Client: The target is the putative acetyltransferase YhhY from Candidatus Lokiarchaeota: MSKKIILKNGKEIYLRLIEKDDLEGIWSNFNEVVEEKIYLPVYTPVLNQWEKNSWYKDLIQINNFCIVAVDIKLSSPKKIVGQLTIEHTQWEAAKHVGILGIIVQKKYRNLGLGYFLIELGKEIAKERGKKKLILSTFDTNKQGIKLYKKCGFKIVGTYEKQYFINGNYVNEILMENRL

The starting minibinder is: MEELVRELIRKLVEMARRGSLPSELKAEIERFLIEYGASEEVADELFFAYFAILYRYYGDRGYHWVYGSR

Backbone model:
Amino acid sequence: MSKKIILKNGKEIYLRLIEKDDLEGIWSNFNEVVEEKIYLPVYTPVLNQWEKNSWYKDLIQINNFCIVAVDIKLSSPKKIVGQLTIEHTQWEAAKHVGILGIIVQKKYRNLGLGYFLIELGKEIAKERGKKKLILSTFDTNKQGIKLYKKCGFKIVGTYEKQYFINGNYVNEILMENRL
Amino acid sequence: MEELVRELIRKLVEMARRGSLPSELKAEIERFLIEYGASEEVADELFFAYFAILYRYYGDRGYHWVYGSR
Repeated sequence: MSKKIILKNGKEIYLRLIEKDDLEGIWSNFNEVVEEKIYLPVYTPVLNQWEKNSWYKDLIQINNFCIVAVDIKLSSPKKIVGQLTIEHTQWEAAKHVGILGIIVQKKYRNLGLGYFLIELGKEIAKERGKKKLILSTFDTNKQGIKLYKKCGFKIVGTYEKQYFINGNYVNEILMENRL
Repeated sequence: MEELVRELIRKLVEMARRGSLPSELKAEIERFLIEYGASEEVADELFFAYFAILYRYYGDRGYHWVYGSR
């Protein structure tokens, strides 16, 4: 199933669960974020096809899911303009908790796409038995924090100077949303 | 091949217990796959183990940070 949305700039975007053919698009988006060096504490891109294929197979086997945002006027891999993941925790006792991840292509940021991705992710997470979503982000990600708050996330804590990125200490902001 | 894969997985677990970076574990897997020309099935076995190690020894932030969120 797909859901059509209209961005602030009038672009028509389709939201749906990931398919195998989307792998190049989502990992291209991830690798661009890695290269920006301001949103993730990890600097290692995902380049090899083995890792991508295994990640997709693992996603299907476990109670994780990925929503992709598709601009149908573009071709693969560029048509995947954003993605959202909900991932399980490491503990059986916390199986009702999902961990939210989101990437929106730079050109599509601040157009409402993140909001629609998160709201659909919350719907599907509820259907899949999640009672709470959590995330963390850098304190310097002001737009992300604003978006998460708009989507009902609340700050529950801060790890001060948790990461050293590009010669600067950054704080880690912990957020949750009770579904 | 199975014994070599088992030995690599044991090495990855030990590396994780000693605090090796996720990228260092991944590099070991990639080196192995290239060196031995491994099948899709062996690659899946190694990466499934890697994902499980990230969850078990690096906590939720390990896997979550390695594969990203915004």

Consultant: Structures and outcomes here are computed, not measured, with each sequence change judged from its predicted interface.

Client: With the starting binder as the reference, what does Ser69Met/Arg70Leu do at its C-terminal tail?

Consultant: It is predicted to be deleterious. Binder Ser69 only grazes the target, but Arg70 hydrogen-bonds to the backbones of target Tyr39 and Ile102. Neither new residue keeps a steady contact, and the binder shifts, losing its Arg61 salt bridge to target Glu172. The tail may help hold it in place.

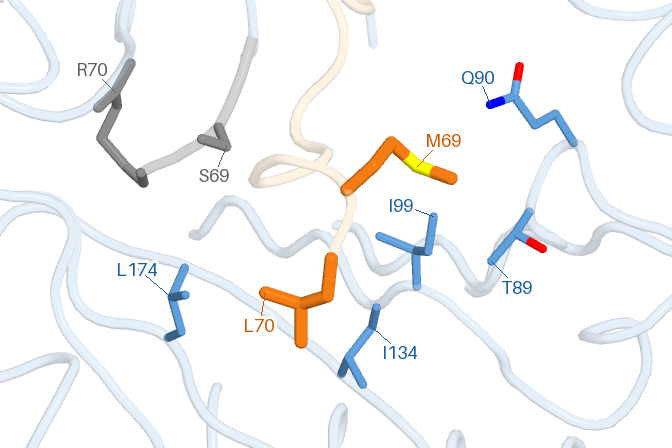
Ser69Met/Arg70Leu with target Thr89, Gln90 and Ile99, the old binder overlaid on the new pose; old side chains are gray, new ones orange and target residues blue. These views use one predicted model apiece and draw its polar contacts as dashes; the text follows the consensus of the predictions, so the two can differ.

Client: What about Leu33Gln/Ile34Val/Arg70Lys?

Consultant: That brings a large predicted loss. In the reference, Leu33 and Ile34 of the binder's second helix rest against target Trp50. Polar glutamine and smaller valine might cover that ring less well, but the variant has no reliable placement, and the tail replacement could also be responsible.

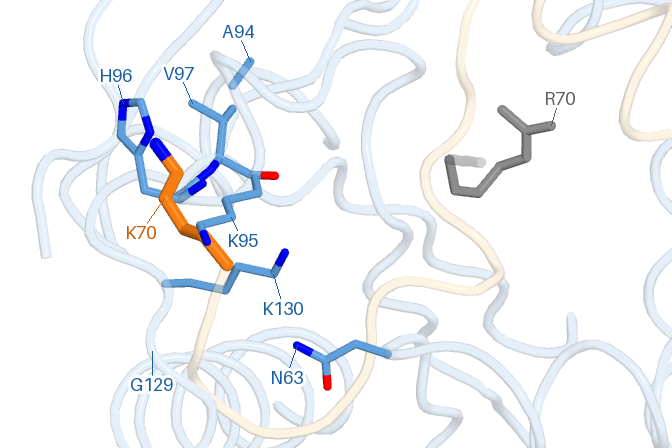
Arg70Lys, overlaid on the earlier pose, with target Lys95, His96 and Val97.

Client: And Val66Tyr, in the fourth helix?

Consultant: The variant is predicted to bind much more weakly. Valine lightly brushes target Phe30 and Val42, whereas tyrosine lies against Phe30, Gly101, Ile102 and Ile103. Meanwhile binder Lys26 loses its hydrogen bond to the backbone of target Pro45, and binder Arg61 its salt bridge. The added bulk may gain local contact at the expense of the wider fit.

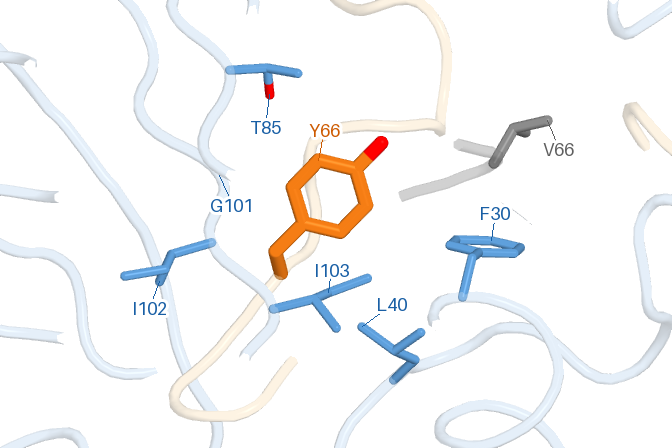
Val66Tyr with target Phe30, Gly101, Ile102 and Ile103, the old binder overlaid on the new pose.

Client: How does Phe47Lys fare, in the third helix?

Consultant: It is expected to reduce affinity sharply. The binder's phenylalanine sits against target Trp50, Glu51 and Ser54, and with lysine no convincing complex emerges. Despite the nearby glutamate, a flexible, charged chain is probably a poor substitute for a flat ring.

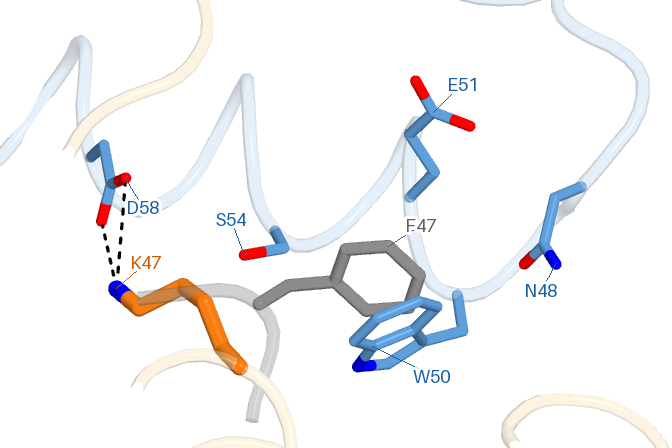
Phe47Lys with target Trp50, Glu51 and Ser54.

Client: And Phe47Tyr at the same position?

Consultant: This is predicted to be beneficial, and becomes the reference. Tyrosine keeps the ring against target Trp50, Glu51 and Ser54. Its hydroxyl may suit these partly polar surroundings, though the contacts show no new bond to explain the gain, and binder Arg70 even loses its backbone bond to target Ile102.

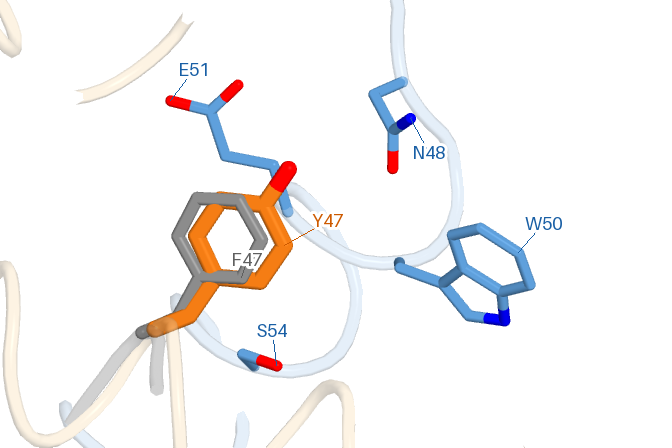
Phe47Tyr with target Asn48, Trp50, Glu51 and Ser54.

Client: What happens with Tyr55Arg/Tyr63Phe/Ser69Phe?

Consultant: The variant is predicted to bind more tightly, so all three carry forward. Where serine made only glancing contact, binder Phe69 nestles among target Ile26, Trp27, Phe30, Trp55 and the strand residues Gly101 to Ile103, forming a backbone hydrogen bond with Ile102. That largely hydrophobic pocket should suit a phenyl ring.

Binder Arg55, in the third helix, stays against target Gln90 and adds a salt bridge to Asp58. Binder Phe63, in the fourth, gives up tyrosine's hydrogen bond to target Trp55 but remains against Glu87. Pocket filling and charge pairing are both plausible causes, and this variant cannot separate them.

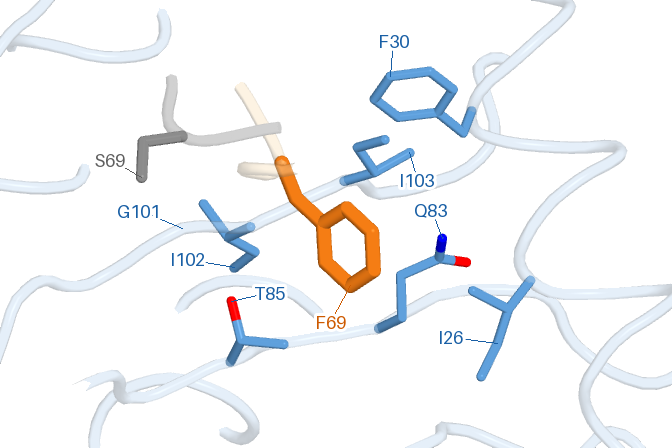
Ser69Phe with target Ile26, Phe30, Gly101, Ile102 and Ile103.

Client: How about Phe48Met/Val66Tyr?

Consultant: The pair gives a predicted loss. In the binder's third helix, Met48 retains phenylalanine's contacts with target Lys57 and Asp58 but not Ser54, while Tyr66 leans on target Val42. Binder Lys26 again loses its bond to target Pro45, and binder Asp60 leaves target Trp91. The earlier single replacement makes Tyr66 a suspect, leaving methionine's effect unclear.

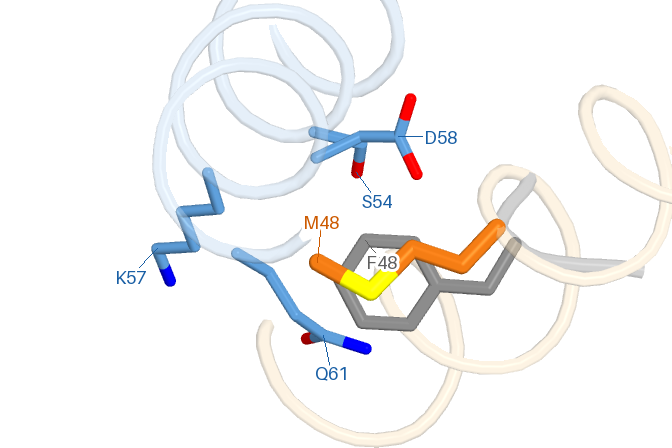
Phe48Met with target Ser54, Lys57 and Asp58.

Client: What does Tyr47Phe/Arg55Lys/Phe69Tyr do?

Consultant: It is expected to reduce affinity. Binder Tyr47 hydrogen-bonds to target Asn48 in the current reference, which phenylalanine cannot do. Binder Lys55 lacks the salt bridge to target Asp58, and Tyr69 leaves the pocket for target Ser136 as the pose shifts. A hydroxyl may be unwelcome in that pocket, but any of these conservative replacements could contribute.

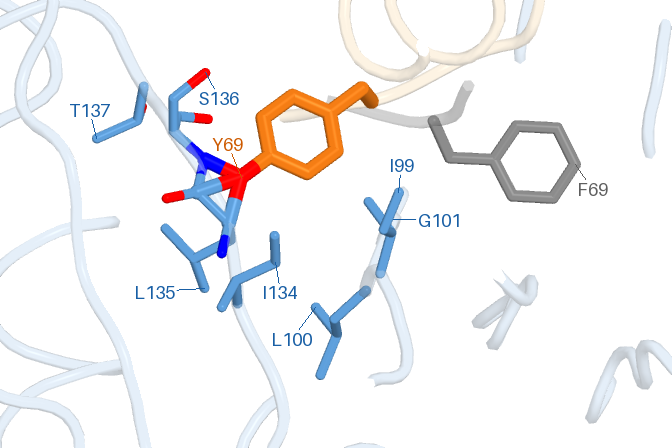
Phe69Tyr with target Ile99, Gly101 and Ser136.

Client: And Arg61His/Trp65Arg/Val66Tyr?

Consultant: Together they are predicted to be strongly deleterious. From the loop before the fourth helix, binder Arg61 reaches target Ser136 and Glu172; the shorter, mostly neutral histidine contacts Ile99 instead. Binder Trp65 covers target Val42, Tyr163 and Glu172, whereas arginine only hydrogen-bonds to Tyr163. Tyr66 makes little contact. Leaving target Glu172 without a partner may add to the cost.

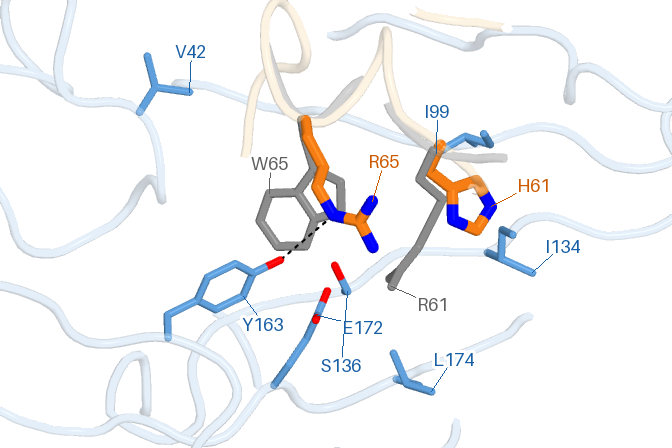
Arg61His and Trp65Arg with target Ile99, Ser136, Tyr163 and Glu172.

Client: What is the outcome of Gly37Arg/Phe48Met/Val66Tyr?

Consultant: A large predicted loss. Binder position 37, in a loop, has no steady target contact as either residue. Met48 and Tyr66 make the same contacts as in the paired variant, and the bonds to target Pro45 and Trp91 again disappear. Glycine's flexibility may matter to the loop, but the contacts do not explain the steeper decline.

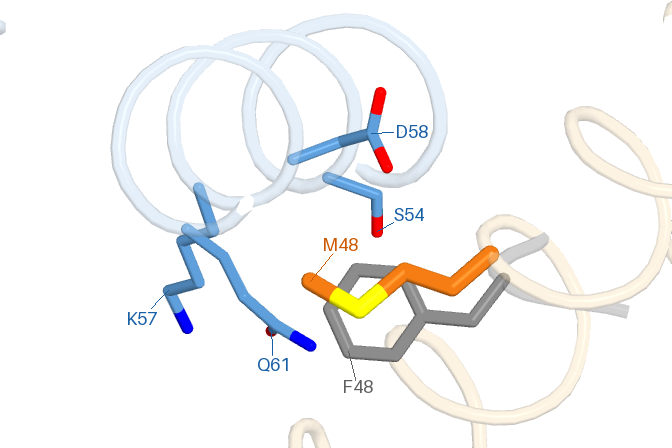
Phe48Met with target Ser54, Lys57, Asp58 and Gln61.

Client: How does Val66Tyr alone behave in the current reference?

Consultant: Much weaker binding is predicted. The tyrosine merely skims target Phe30 and Ile102, the binder moves, and its Lys26 and Asp60 lose their bonds to target Pro45 and Trp91. With these neighbours, the larger ring seems hard to accommodate.

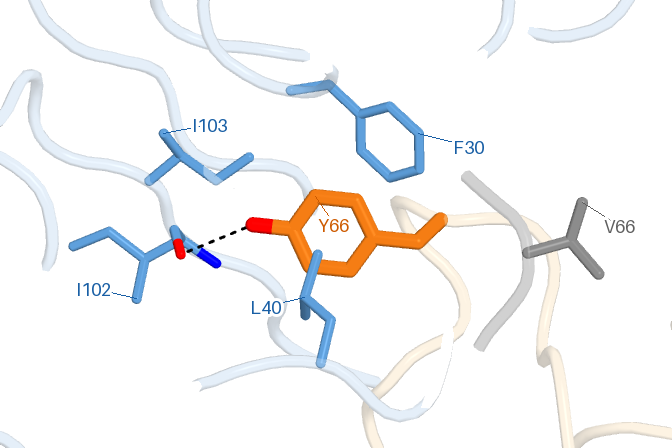
Val66Tyr with target Phe30, Leu40 and Ile102, the old binder overlaid on the new pose.

Client: What about the next position along, with Tyr67His?

Consultant: That is expected to reduce affinity greatly. Binder Tyr67 fits against target Trp27, Val46, Glu51 and Trp55, and hydrogen-bonds to Glu51. Histidine loses the bond and only brushes the aromatic residues, probably because it is too short to fill the site.

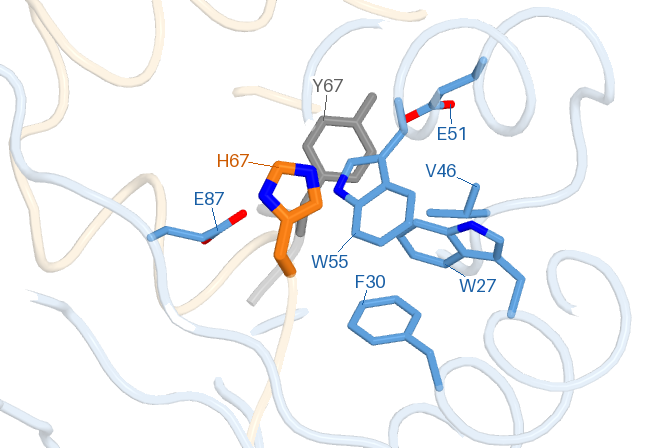
Tyr67His with target Trp27, Val46, Glu51 and Trp55.

Client: And Tyr67Phe?

Consultant: It too is predicted to be strongly deleterious. Without the hydroxyl, the bond to target Glu51 is gone, the pose shifts, and the ring ends up against target Gly101 and Ile103. Together with histidine, this suggests that the site needs both a large ring and a hydrogen-bond donor at its tip.

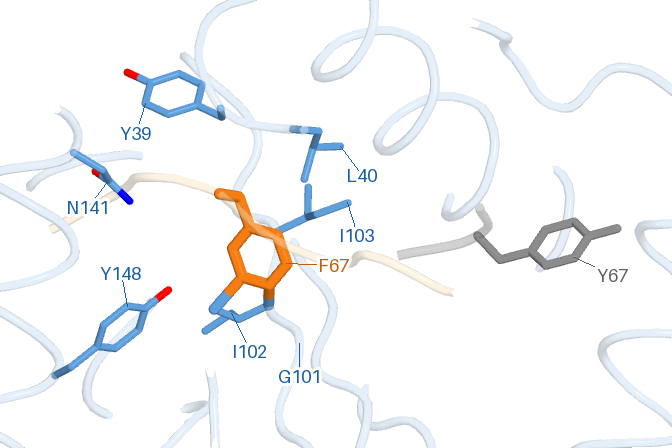
Tyr67Phe with target Gly101, Ile102 and Ile103, the old binder overlaid on the new pose.

Client: What comes of Phe48Met/Tyr50Phe?

Consultant: The pair is expected to enhance affinity, and joins the reference. Binder Met48 touches target Ser54 and Asp58, dropping phenylalanine's contact with Lys57. Binder position 50, also in the third helix, has no steady target contact before or after. Elsewhere, binder Glu40 trades its salt bridge with target Lys57 for contact with Trp50, and binder Phe63 meets target Trp55. The helix may settle more comfortably, but neither replacement can be credited alone.

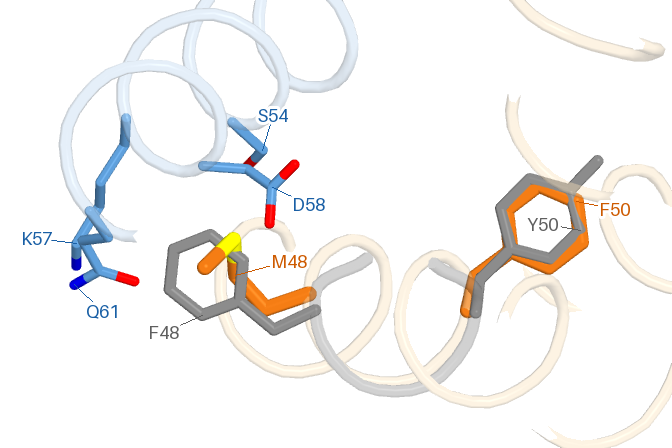
Phe48Met/Tyr50Phe with target Ser54, Lys57 and Asp58.

Client: How does Trp65Arg/Val66Tyr compare?

Consultant: It is predicted to be neutral, so the reference stays. Binder Arg65 replaces tryptophan's packing with a hydrogen bond to target Tyr163 and a salt bridge to Glu172, which binder Arg61 relinquishes. Tyr66 rests on target Val42. The new charge pair or the changed background may offset tyrosine's earlier cost, which evidently depends on context.

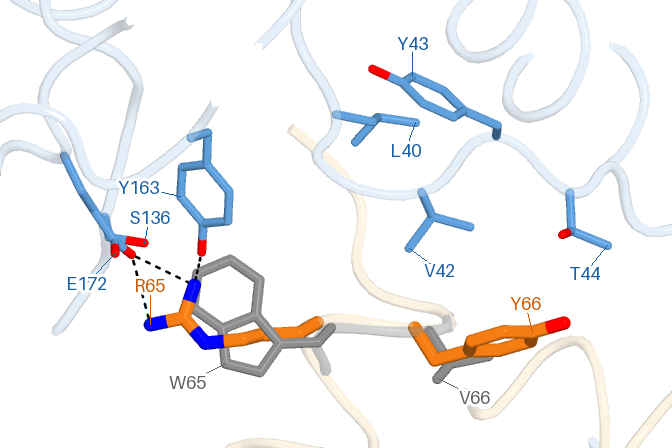
Trp65Arg/Val66Tyr with target Val42, Tyr163 and Glu172.

Client: And Asp44Asn/Arg70Asp?

Consultant: The predicted loss is large. In the third helix, binder Asn44 keeps aspartate's hydrogen bond to target Ser54 but, being uncharged, loses the salt bridge to Lys57. Binder Arg70 contacts target Leu40, Ile102 and Ser136, while the short, acidic Asp70 only grazes Pro41. The binder shifts, and either lost attachment could be the cause.

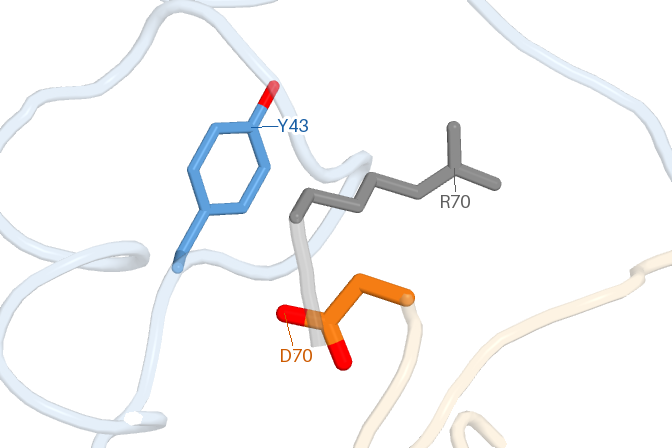
Arg70Asp with target Tyr43, the old binder overlaid on the new pose.

Client: What about Tyr47Leu/Arg55Met/His64Leu?

Consultant: This variant is predicted to bind far more weakly. It removes the binder's ring beside target Trp50, the charge paired with target Asp58, and the fourth-helix histidine that hydrogen-bonds to target Glu87. Aliphatic side chains cannot reproduce those polar bonds, but with no dependable pose, the individual effects are unknown.

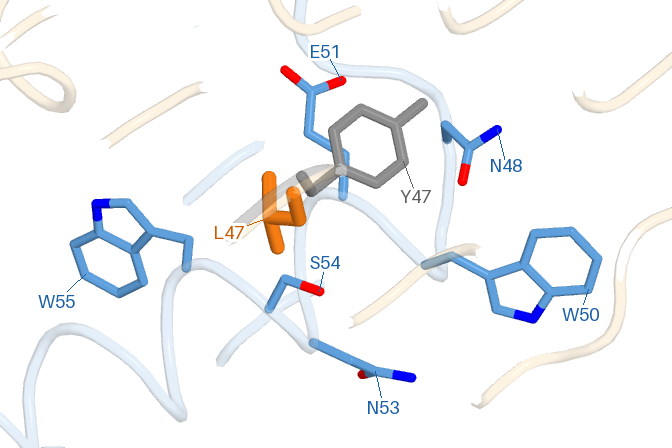
Tyr47Leu, overlaid on the earlier pose, with target Asn48, Trp50 and Glu51.

Client: What does Glu45Arg do?

Consultant: No real change in affinity is predicted, and the reference is kept. Neither side chain at this third-helix position touches the target steadily, which probably explains why reversing the charge is tolerated. Binder Arg70 loses contact with target Leu40 at no evident cost.

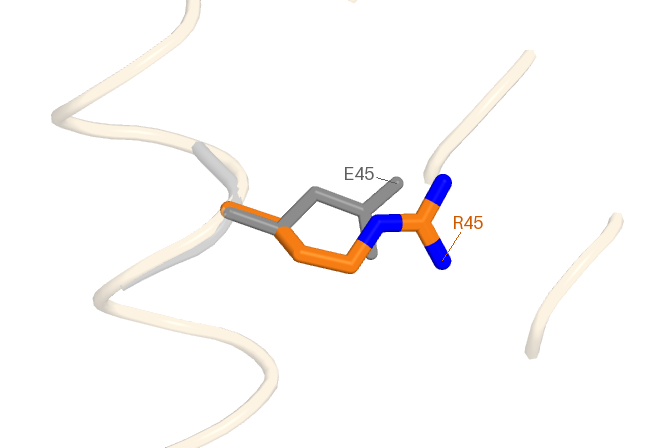
Glu45Arg, with no target residue close enough to be drawn.

Client: Which design comes out best overall?

Consultant: The one carrying Phe47Tyr/Phe48Met/Tyr50Phe/Tyr55Arg/Tyr63Phe/Ser69Phe. Its interface is modelled with confidence, and it is predicted to bind much more tightly than the starting binder.

Its sequence is: MEELVRELIRKLVEMARRGSLPSELKAEIERFLIEYGASEEVADELYMAFFAILRRYYGDRGFHWVYGFR

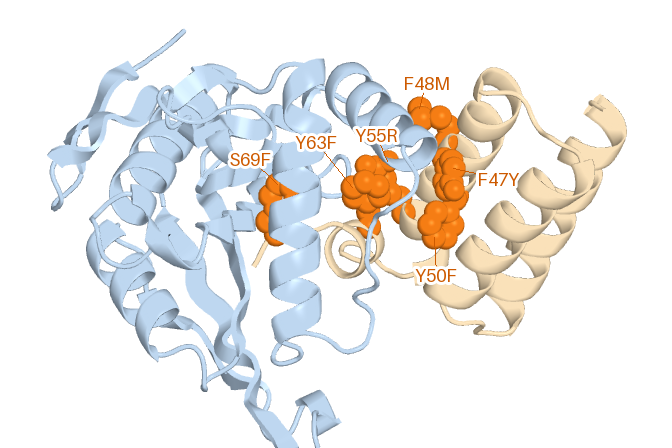
The final complex, with the target pale blue, the binder pale orange and side chains that differ from the start as orange spheres.

Client: What does this target want from a binder?

Consultant: The predictions favor aromatic anchors surrounded by well-placed polar groups. Single replacements give the clearest evidence: binder position 47 prefers a ring, ideally tyrosine, beside target Trp50, and position 67 needs tyrosine to reach target Trp27 and Trp55 while bonding to Glu51.

Combined replacements support phenylalanine at binder position 69, in the pocket lined by target Ile26, Trp27 and Phe30, with Arg70 securing the tail. They also favor complementary charges: binder Asp44 for target Lys57, binder Arg55 for target Asp58, and an arginine, at 61 or 65, for target Glu172. The best design also keeps binder Lys26 paired with target Glu51, binder His64 bonded to target Glu87, and binder Leu33, Met48 and Phe51 along the target helix running from Trp50 to Asp58.

The predictions argue against lysine at binder position 47, histidine or phenylalanine at 67, and combinations that strip away those charge pairs or replace Arg70. Valine is the safer choice at 66, where tyrosine is at best tolerated and usually accompanies lost contacts elsewhere.